Mutating a minibinder against a DUF3224 domain protein

The target was a DUF3224 domain-containing protein from the PVC group of bacteria, and the sequence used may represent a single domain of it. The binding site lay mostly across its beta strands, where hydrophobic and aromatic side chains were mixed with serines and charged residues, and it extended to both ends of the chain.

Target sequence: MRLTIEAEVTLTGVFMEKDQIILNYEGEIGKYGHVFFNHKLTPSDSQETKGSFTGFARTVLNDGGSIQGTLSGVWKRSGPNFRIHSLDDAIGIEDQNYVEITVDIITKNGSLKLFNLYEHW

Starting binder, 81 residues: MKVSEVTYEDLRKFVEENFDKFDPNLTLFEQLLAFWQLFYFENDAEFFDEDDGYSYGFQFLLNLPEAIKEQREERRRRRQQ

In silico complex, binder last:
């Protein structure tokens, strides 16, 4: 199975720091529930058009539980349109996911495709 | 370069040539992240590479762990000789 989850995500904040661009999101991500997550983008070029990132995710589950994840990956932008590739590791469960996100930082609308990479390595 | 142009043999060679750049005690997932980011930056790789709903970025990340496992096994065999 190639695609596991497809969802819409919304930027809740865009913070421009001296050495980072911080994107904060929320969205309803299938079995993970409502997820709040961030990407702390570090540019690798002087025009700040591509780079790497680290990030973190927390879910809010209706039963009072929570799933947390660490996010790491790479990004590119063309103007306000960011393309993001993430390897996500869900803490305490064995989900590891490849995630593709496209997001427009002006409209704050994005889309997410999640592919389950491996439960057991 | 588009990741759809990357063969499994290309990945095997890439992993073999770069294996000693990283801490040998990394987990497989940590190695995957390290090799993936290295490939991205060294090759200016384009992972948004799709054909008819098929993601070559995802396929790359399915193939890369296999190449890493093969190199791990090869190195294990050498140590036992």

All structures and binding effects here came from a computational model, and experiments might show something different.

In the starting complex, the binder's second helix laid Leu28, Phe29, Leu32 and Leu33 over a patch around target Leu87 and Trp121, then continued with Trp36, Tyr40 and Phe41 around target Val74. The following loop brought acidic residues to target Lys50, Lys76 and Arg83, and phenylalanines to target His85. The third helix set Phe58 and Leu61 against target Tyr98. Each variant was made from the best design so far, called the parent, and compared with it. All mutations were in the binder.

The first variant changed leucine 32 to arginine and glutamate 46 to leucine, and predicted affinity decreased. Leu32 had rested against target Leu87 and Trp121, while Glu46 had formed salt bridges with target Lys76 and Arg83. The variant could not be placed reliably, so its contacts were unknown. Pushing a charge into a hydrophobic patch was a plausible cause, though the missing salt bridges could also have contributed. The starting design remained the parent.

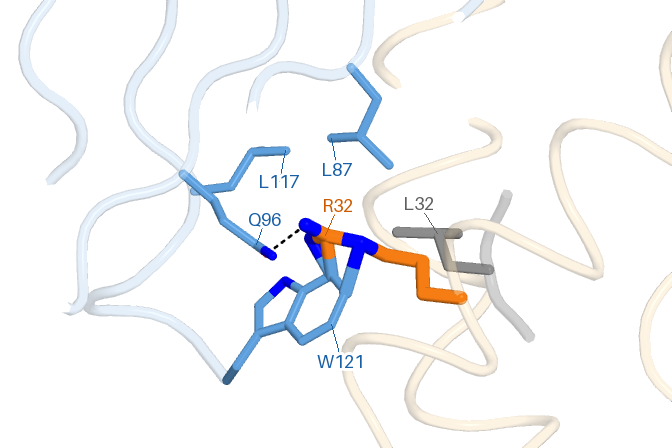
Binder leucine 32 to arginine, with the old side chain in gray, the new one in orange, and target Leu87, Gln96, Leu117 and Trp121 in blue. Each close-up shows one of several predicted models, with close polar atoms joined by dashes; the description keeps to bonds found in a majority of the models.

Mutating leucine 61 to glutamine, in the third helix, produced a large predicted loss. The leucine had lain against target Leu87 and Tyr98, and the model found no dependable arrangement for the variant. Glutamine is similar in size, but its amide needs hydrogen-bond partners to make up for leaving water. This hydrophobic spot probably offered too little in exchange.

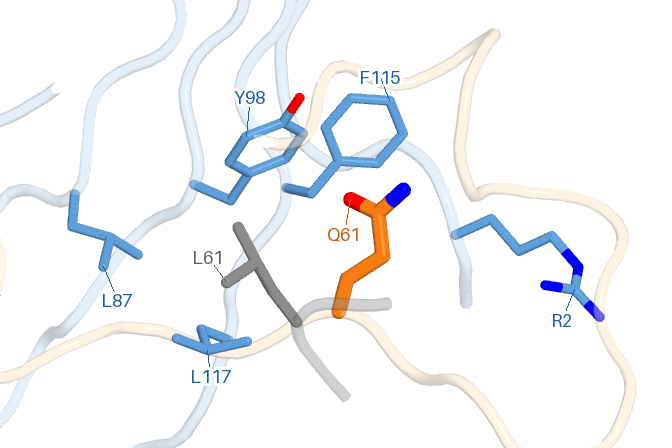
Leucine 61 to glutamine, laid onto the parent's pose, with target Leu87, Tyr98, Phe115 and Leu117.

With serine 55 changed to isoleucine, the modelled interaction became much weaker. From the binder's loop, Ser55 had hydrogen-bonded to target Glu100 and sat against target Phe115. There was no trustworthy complex to inspect afterward. Isoleucine has no hydroxyl to offer the carboxylate, however, and its branched side chain may have been too bulky for the space.

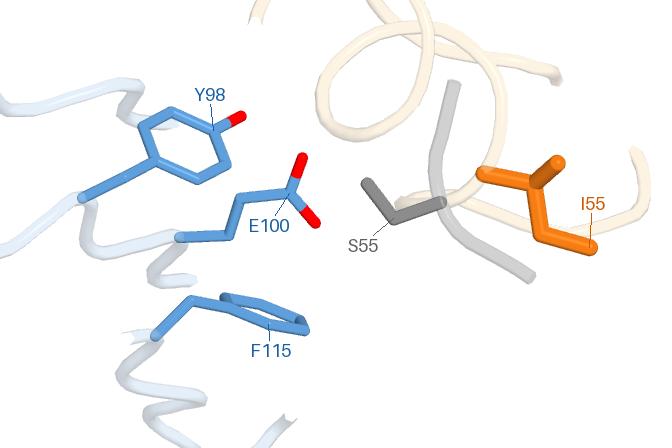
Serine 55 to isoleucine, with target Tyr98, Glu100 and Phe115.

Tyrosine 54 to isoleucine together with leucine 62 to isoleucine left predicted affinity about the same. In the loop, Tyr54 had made no consistent contact, whereas Ile54 reached target Met1. In the third helix, position 62 traded a glancing contact with target Leu117 for packing against target His120. These additions at the target's chain ends apparently counted for little, and neither mutation was kept.

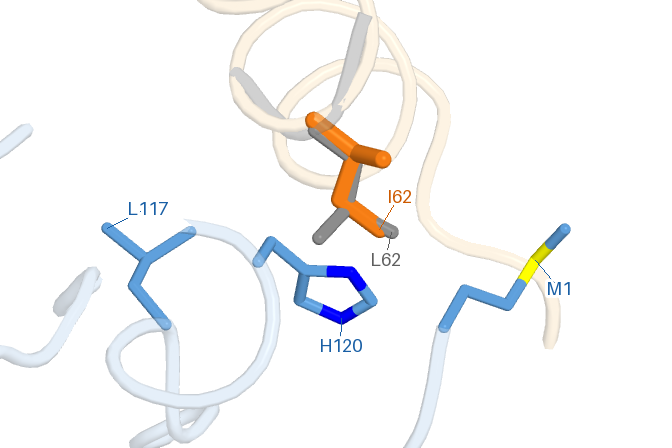
Leucine 62 to isoleucine, with target Met1, Leu117 and His120.

Tyrosine 40 to arginine, in the second helix, was expected to hurt binding badly. The tyrosine had leaned on target Val74 and Lys76 and made a hydrogen bond to the backbone of target Trp75. Where the variant would sit was uncertain. Arginine can donate hydrogen bonds, but it probably could not stand in for a rigid ring tipped with a hydroxyl, and it would have brought a positive charge near the lysine.

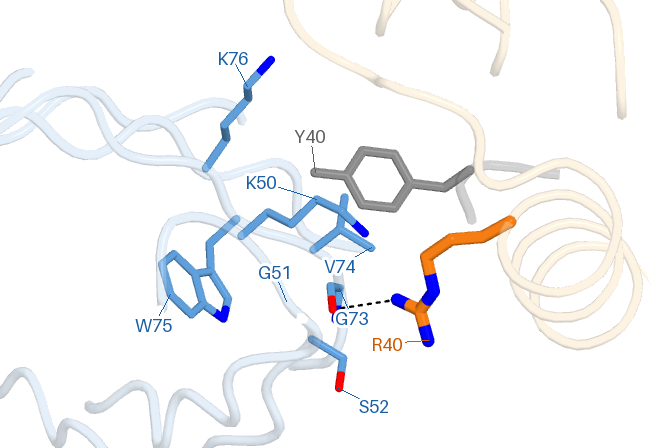
Tyrosine 40 to arginine, with target Lys50, Val74, Trp75 and Lys76.

Predicted affinity fell sharply when phenylalanine 41 was changed to proline. The ring had covered target Gly51, Ser52 and Val74, where small residues leave room for a large partner. No reliable complex emerged for the variant. Proline removes both the ring and a backbone hydrogen-bond donor, so lost packing, a distorted second helix or both could have been responsible.

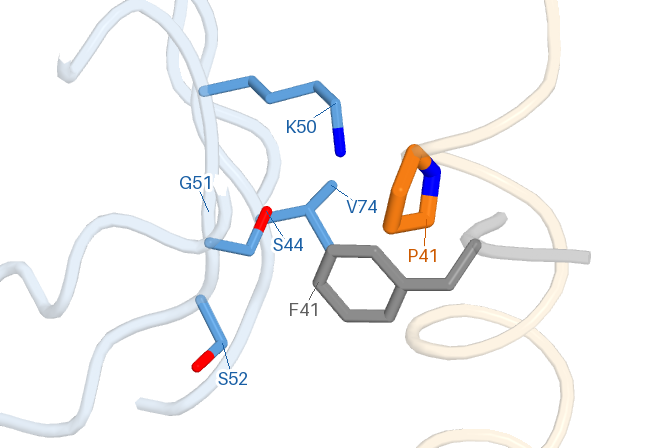
Phenylalanine 41 to proline, with target Gly51, Ser52 and Val74.

Combining tyrosine 40 to isoleucine with glutamate 50 to glutamine gave a large predicted loss, and the binding geometry was unsettled. Isoleucine is hydrophobic, but it could not reproduce the tyrosine's reach or its side-chain hydrogen bonding. Neutralizing Glu50 in the loop removed a charge that had sat close to target Glu100 but had also paired with target Lys113. The earlier arginine variant made position 40 the likelier culprit, without settling the matter.

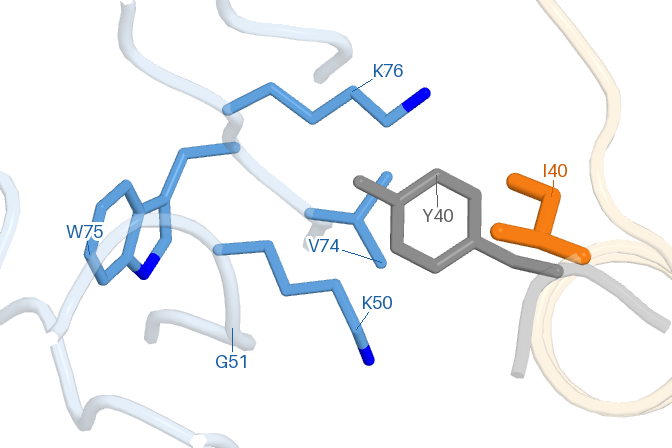
Tyrosine 40 to isoleucine, with target Val74, Trp75 and Lys76.

The next variant carried phenylalanine 47 to glutamine and leucine 61 to serine, and its modelled interaction was far weaker. Phe47 had rested on target His85 from the loop, and Leu61 on target Leu87 and Tyr98. The new contacts could not be determined. Both mutations put polar groups where nonpolar surface had met the target, and the glutamine variant at position 61 suggested that the serine alone might have been enough.

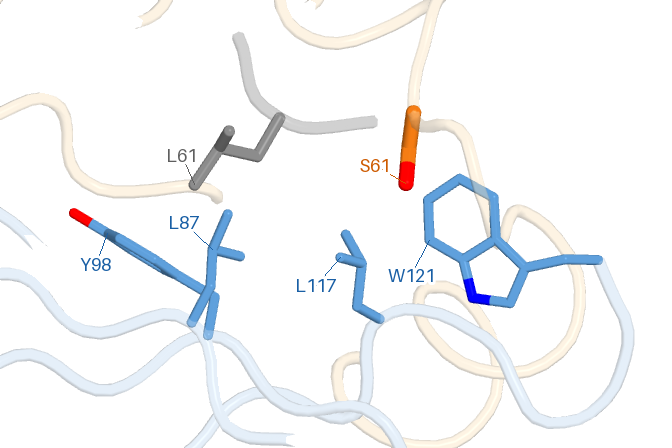
Leucine 61 to serine, laid onto the parent's pose, with target Leu87, Tyr98, Leu117 and Trp121.

Leucine 28 to methionine with phenylalanine 48 to isoleucine made no clear difference to predicted binding. Met28 did not hold the leucine's contact with target Trp121. Phe48 had lain across target Arg83, His85 and Thr102, while Ile48 only grazed the arginine. Binder Glu50 also lost both its salt bridge to target Lys113 and its unfavorable approach to target Glu100. That so much could go at little cost suggested these contacts were dispensable, but the parent stayed as it was.

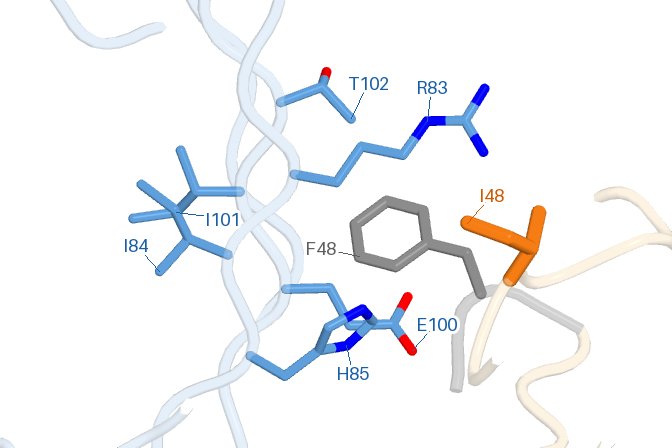
Phenylalanine 48 to isoleucine, with target Arg83, His85, Glu100 and Thr102.

Changing phenylalanine 47 to histidine and tyrosine 54 to aspartate weakened the modelled interaction. His47 gave up the packing on target His85, and Asp54, like the tyrosine, found no lasting partner. The loop's charges rearranged too: binder Asp44 and Glu46 lost their salt bridges, while binder Asp49 gained one with target Arg83. The phenylalanine may have helped seat the loop, though another negative charge in this acidic stretch could also have disturbed it.

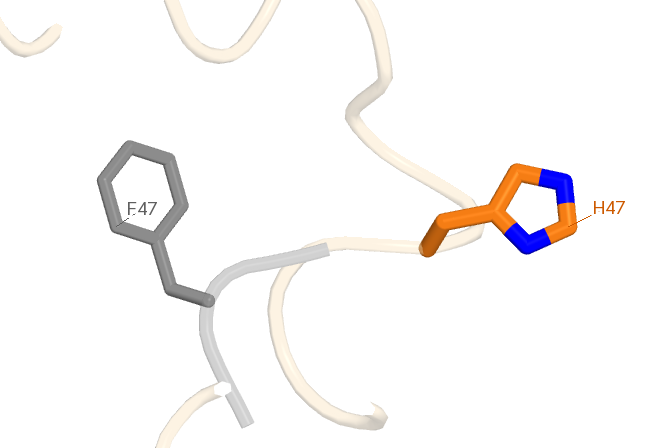
Phenylalanine 47 to histidine, with the parent laid onto the variant's pose and no target residue near enough to draw.

Glutamate 42 to lysine, in the second helix, and asparagine 63 to leucine, in the third, together increased predicted affinity. Neither position touched the target consistently before or after, so the contacts did not explain the gain. Lysine might have eased repulsion within the acidic binder, and leucine favors a helix more than asparagine does, but both ideas were conjecture. This variant became the parent.

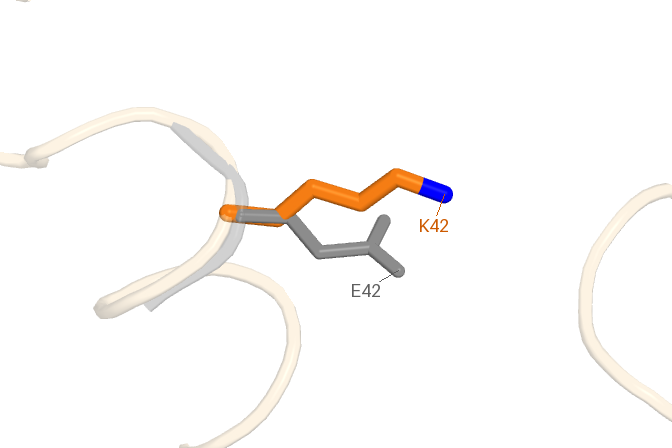
Glutamate 42 to lysine, with no target residue close enough to show.

Proline 65 to isoleucine brought a further predicted gain. The proline had touched target Trp121 from the third helix, and isoleucine kept that contact while adding target Leu117. The larger side chain probably covered this hydrophobic patch more fully, and restoring a backbone amide hydrogen may also have steadied the helix. The mutation was carried forward.

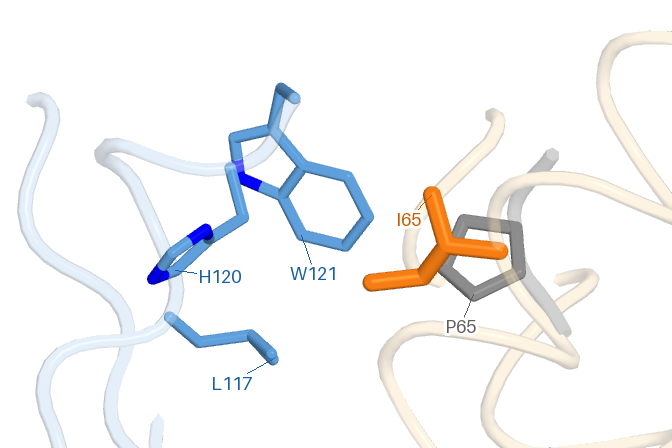
Proline 65 to isoleucine, with target Leu117, His120 and Trp121.

With phenylalanine 47 to tyrosine and leucine 61 to tryptophan, predicted affinity decreased steeply. Locally little looked amiss, since Tyr47 kept target His85 and added target Val74, and Trp61 still met target Leu87 and Tyr98. Elsewhere, binder Tyr40 lost its hydrogen bond to target Trp75 and its packing on target Lys76, and binder Glu46 lost its salt bridge to target Arg83. The extra bulk may have shifted the binder out of its close fit. Both mutations were dropped.

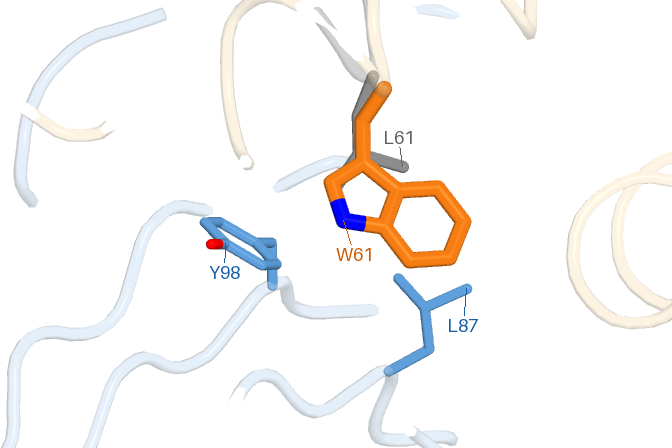
Leucine 61 to tryptophan, with target Leu87 and Tyr98.

Tryptophan 36 to leucine with phenylalanine 48 to proline made the modelled interaction stronger. Trp36 had spread over target Gly73, Val74, His85, Ser86 and Leu87, whereas Leu36 touched only the last of these, and Pro48 merely brushed target Arg83. Binder Phe29 gained contact with target Asp88, and binder Asp49 paired with target Arg83 as binder Glu46 lost its salt bridges. A smaller residue may have let the helix settle, or proline may have fixed the loop in a useful shape. The two effects could not be separated, and both mutations entered the parent.

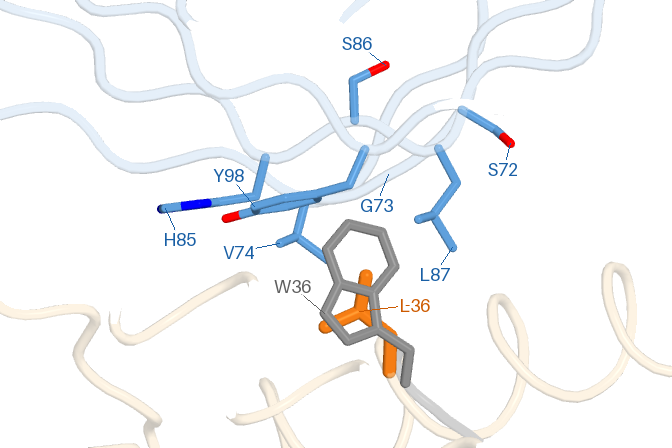
Tryptophan 36 to leucine, with target Gly73, Val74, His85, Ser86 and Leu87.

Leucine 33 to glutamine was essentially neutral in the model. The leucine had contacted target Ser72 and Leu87, and glutamine stayed against the latter while hydrogen-bonding to the serine. Meanwhile binder Gln37 lost its hydrogen bond to the backbone of target Gly73. Having a polar partner probably made glutamine tolerable here, with one hydrogen bond traded for another. The parent kept its leucine.

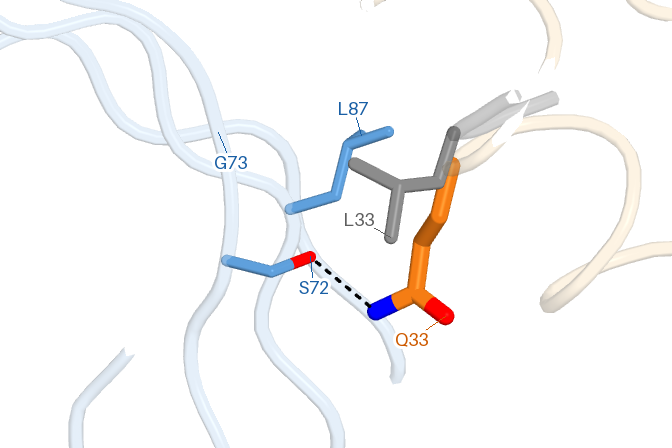
Leucine 33 to glutamine, with target Ser72, Gly73 and Leu87.

When leucine 61 was changed to valine, predicted affinity hardly moved. In this parent Leu61 packed only against target Tyr98, and valine did the same. Set beside the glutamine, serine and tryptophan variants, which had come from earlier parents, this suggested that the position suited a nonpolar side chain of modest size. The valine was not adopted.

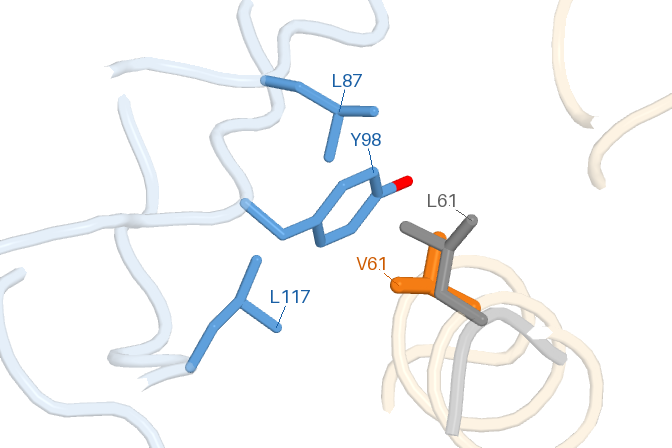
Leucine 61 to valine, with target Leu87, Tyr98 and Leu117.

Phenylalanine 58 to leucine and glutamate 66 to glutamine, both in the third helix, left the modelled interaction about as strong as before. Leu58 held on to target Tyr98 and Phe115 but no longer reached target Met1, Asn116 or Leu117. Gln66 lost the glutamate's faint contact with target His120. Covering the two aromatic residues seemed to be the useful part of position 58's work. The parent was unchanged.

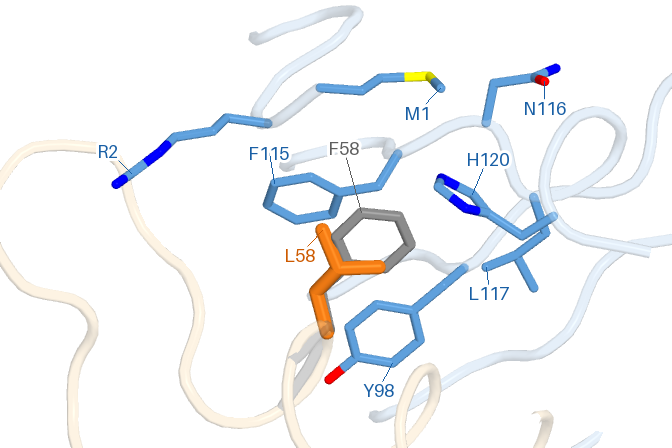
Phenylalanine 58 to leucine, with target Met1, Tyr98, Phe115, Asn116 and Leu117.

Phenylalanine 47 to leucine with glutamate 66 to lysine was expected to hurt binding. Leu47 still lay against target His85, but the backbone hydrogen bond that Phe47 made to target Arg83 in this parent was gone. Lys66 had no stable contact. Since losing Glu66 had been tolerated in the previous variant, a poorer fit at position 47 seemed likelier, although the charge reversal could not be excluded.

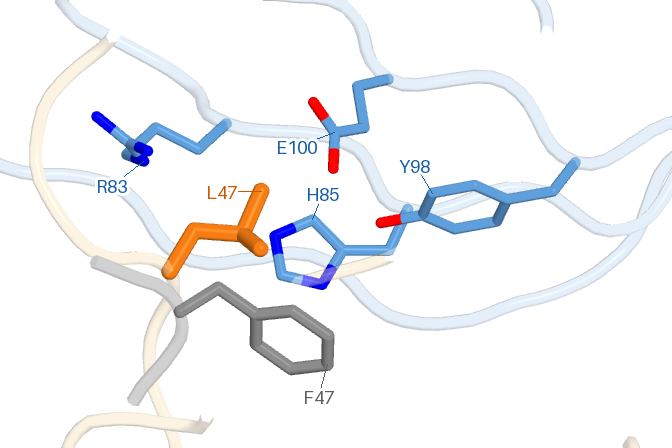
Phenylalanine 47 to leucine, with target Arg83, His85, Tyr98 and Glu100.

The best design overall carried tryptophan 36 to leucine, glutamate 42 to lysine, phenylalanine 48 to proline, asparagine 63 to leucine and proline 65 to isoleucine. It represented a large predicted gain over the start, and its interface was modelled with confidence.

Final binder: MKVSEVTYEDLRKFVEENFDKFDPNLTLFEQLLAFLQLFYFKNDAEFPDEDDGYSYGFQFLLLLIEAIKEQREERRRRRQQ

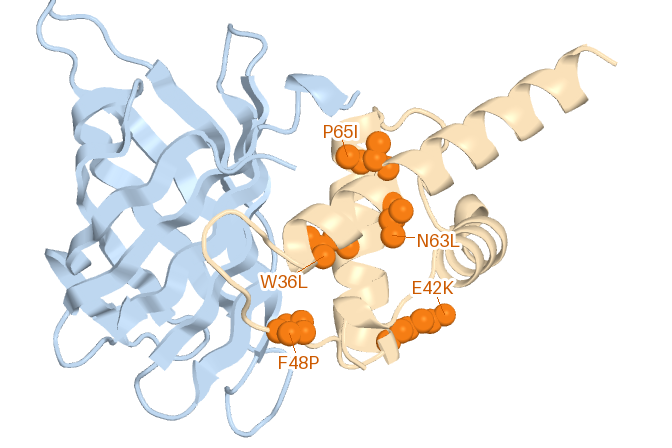
The final complex, with the target in pale blue, the binder in pale orange, and side chains that differ from the start as orange spheres.

Taken together, the predictions favored hydrophobic cover over target Leu87, Tyr98, Phe115 and Trp121, supplied by binder Phe29, Leu32, Leu36, Phe58, Leu61 and Ile65. Position 61 did best with a medium-sized aliphatic residue and position 65 preferred isoleucine to proline, while 58 tolerated leucine and 33 tolerated glutamine. Around target Val74 and His85 they favored keeping binder Tyr40, Phe41 and probably Phe47, which was never mutated alone. The polar contacts most worth preserving appeared to be binder Tyr40 to the backbone of target Trp75 and binder Ser55 to target Glu100, with acidic loop residues facing target Lys50 and Arg83.

The predictions argued against polar residues at position 61, proline at 41 and a bulky hydrophobe at 55, and, less certainly, against a charge at 32 or tryptophan at 61. Large aromatics were not needed at 36 and 48, and a side chain that touched more of the target did not necessarily improve predicted binding.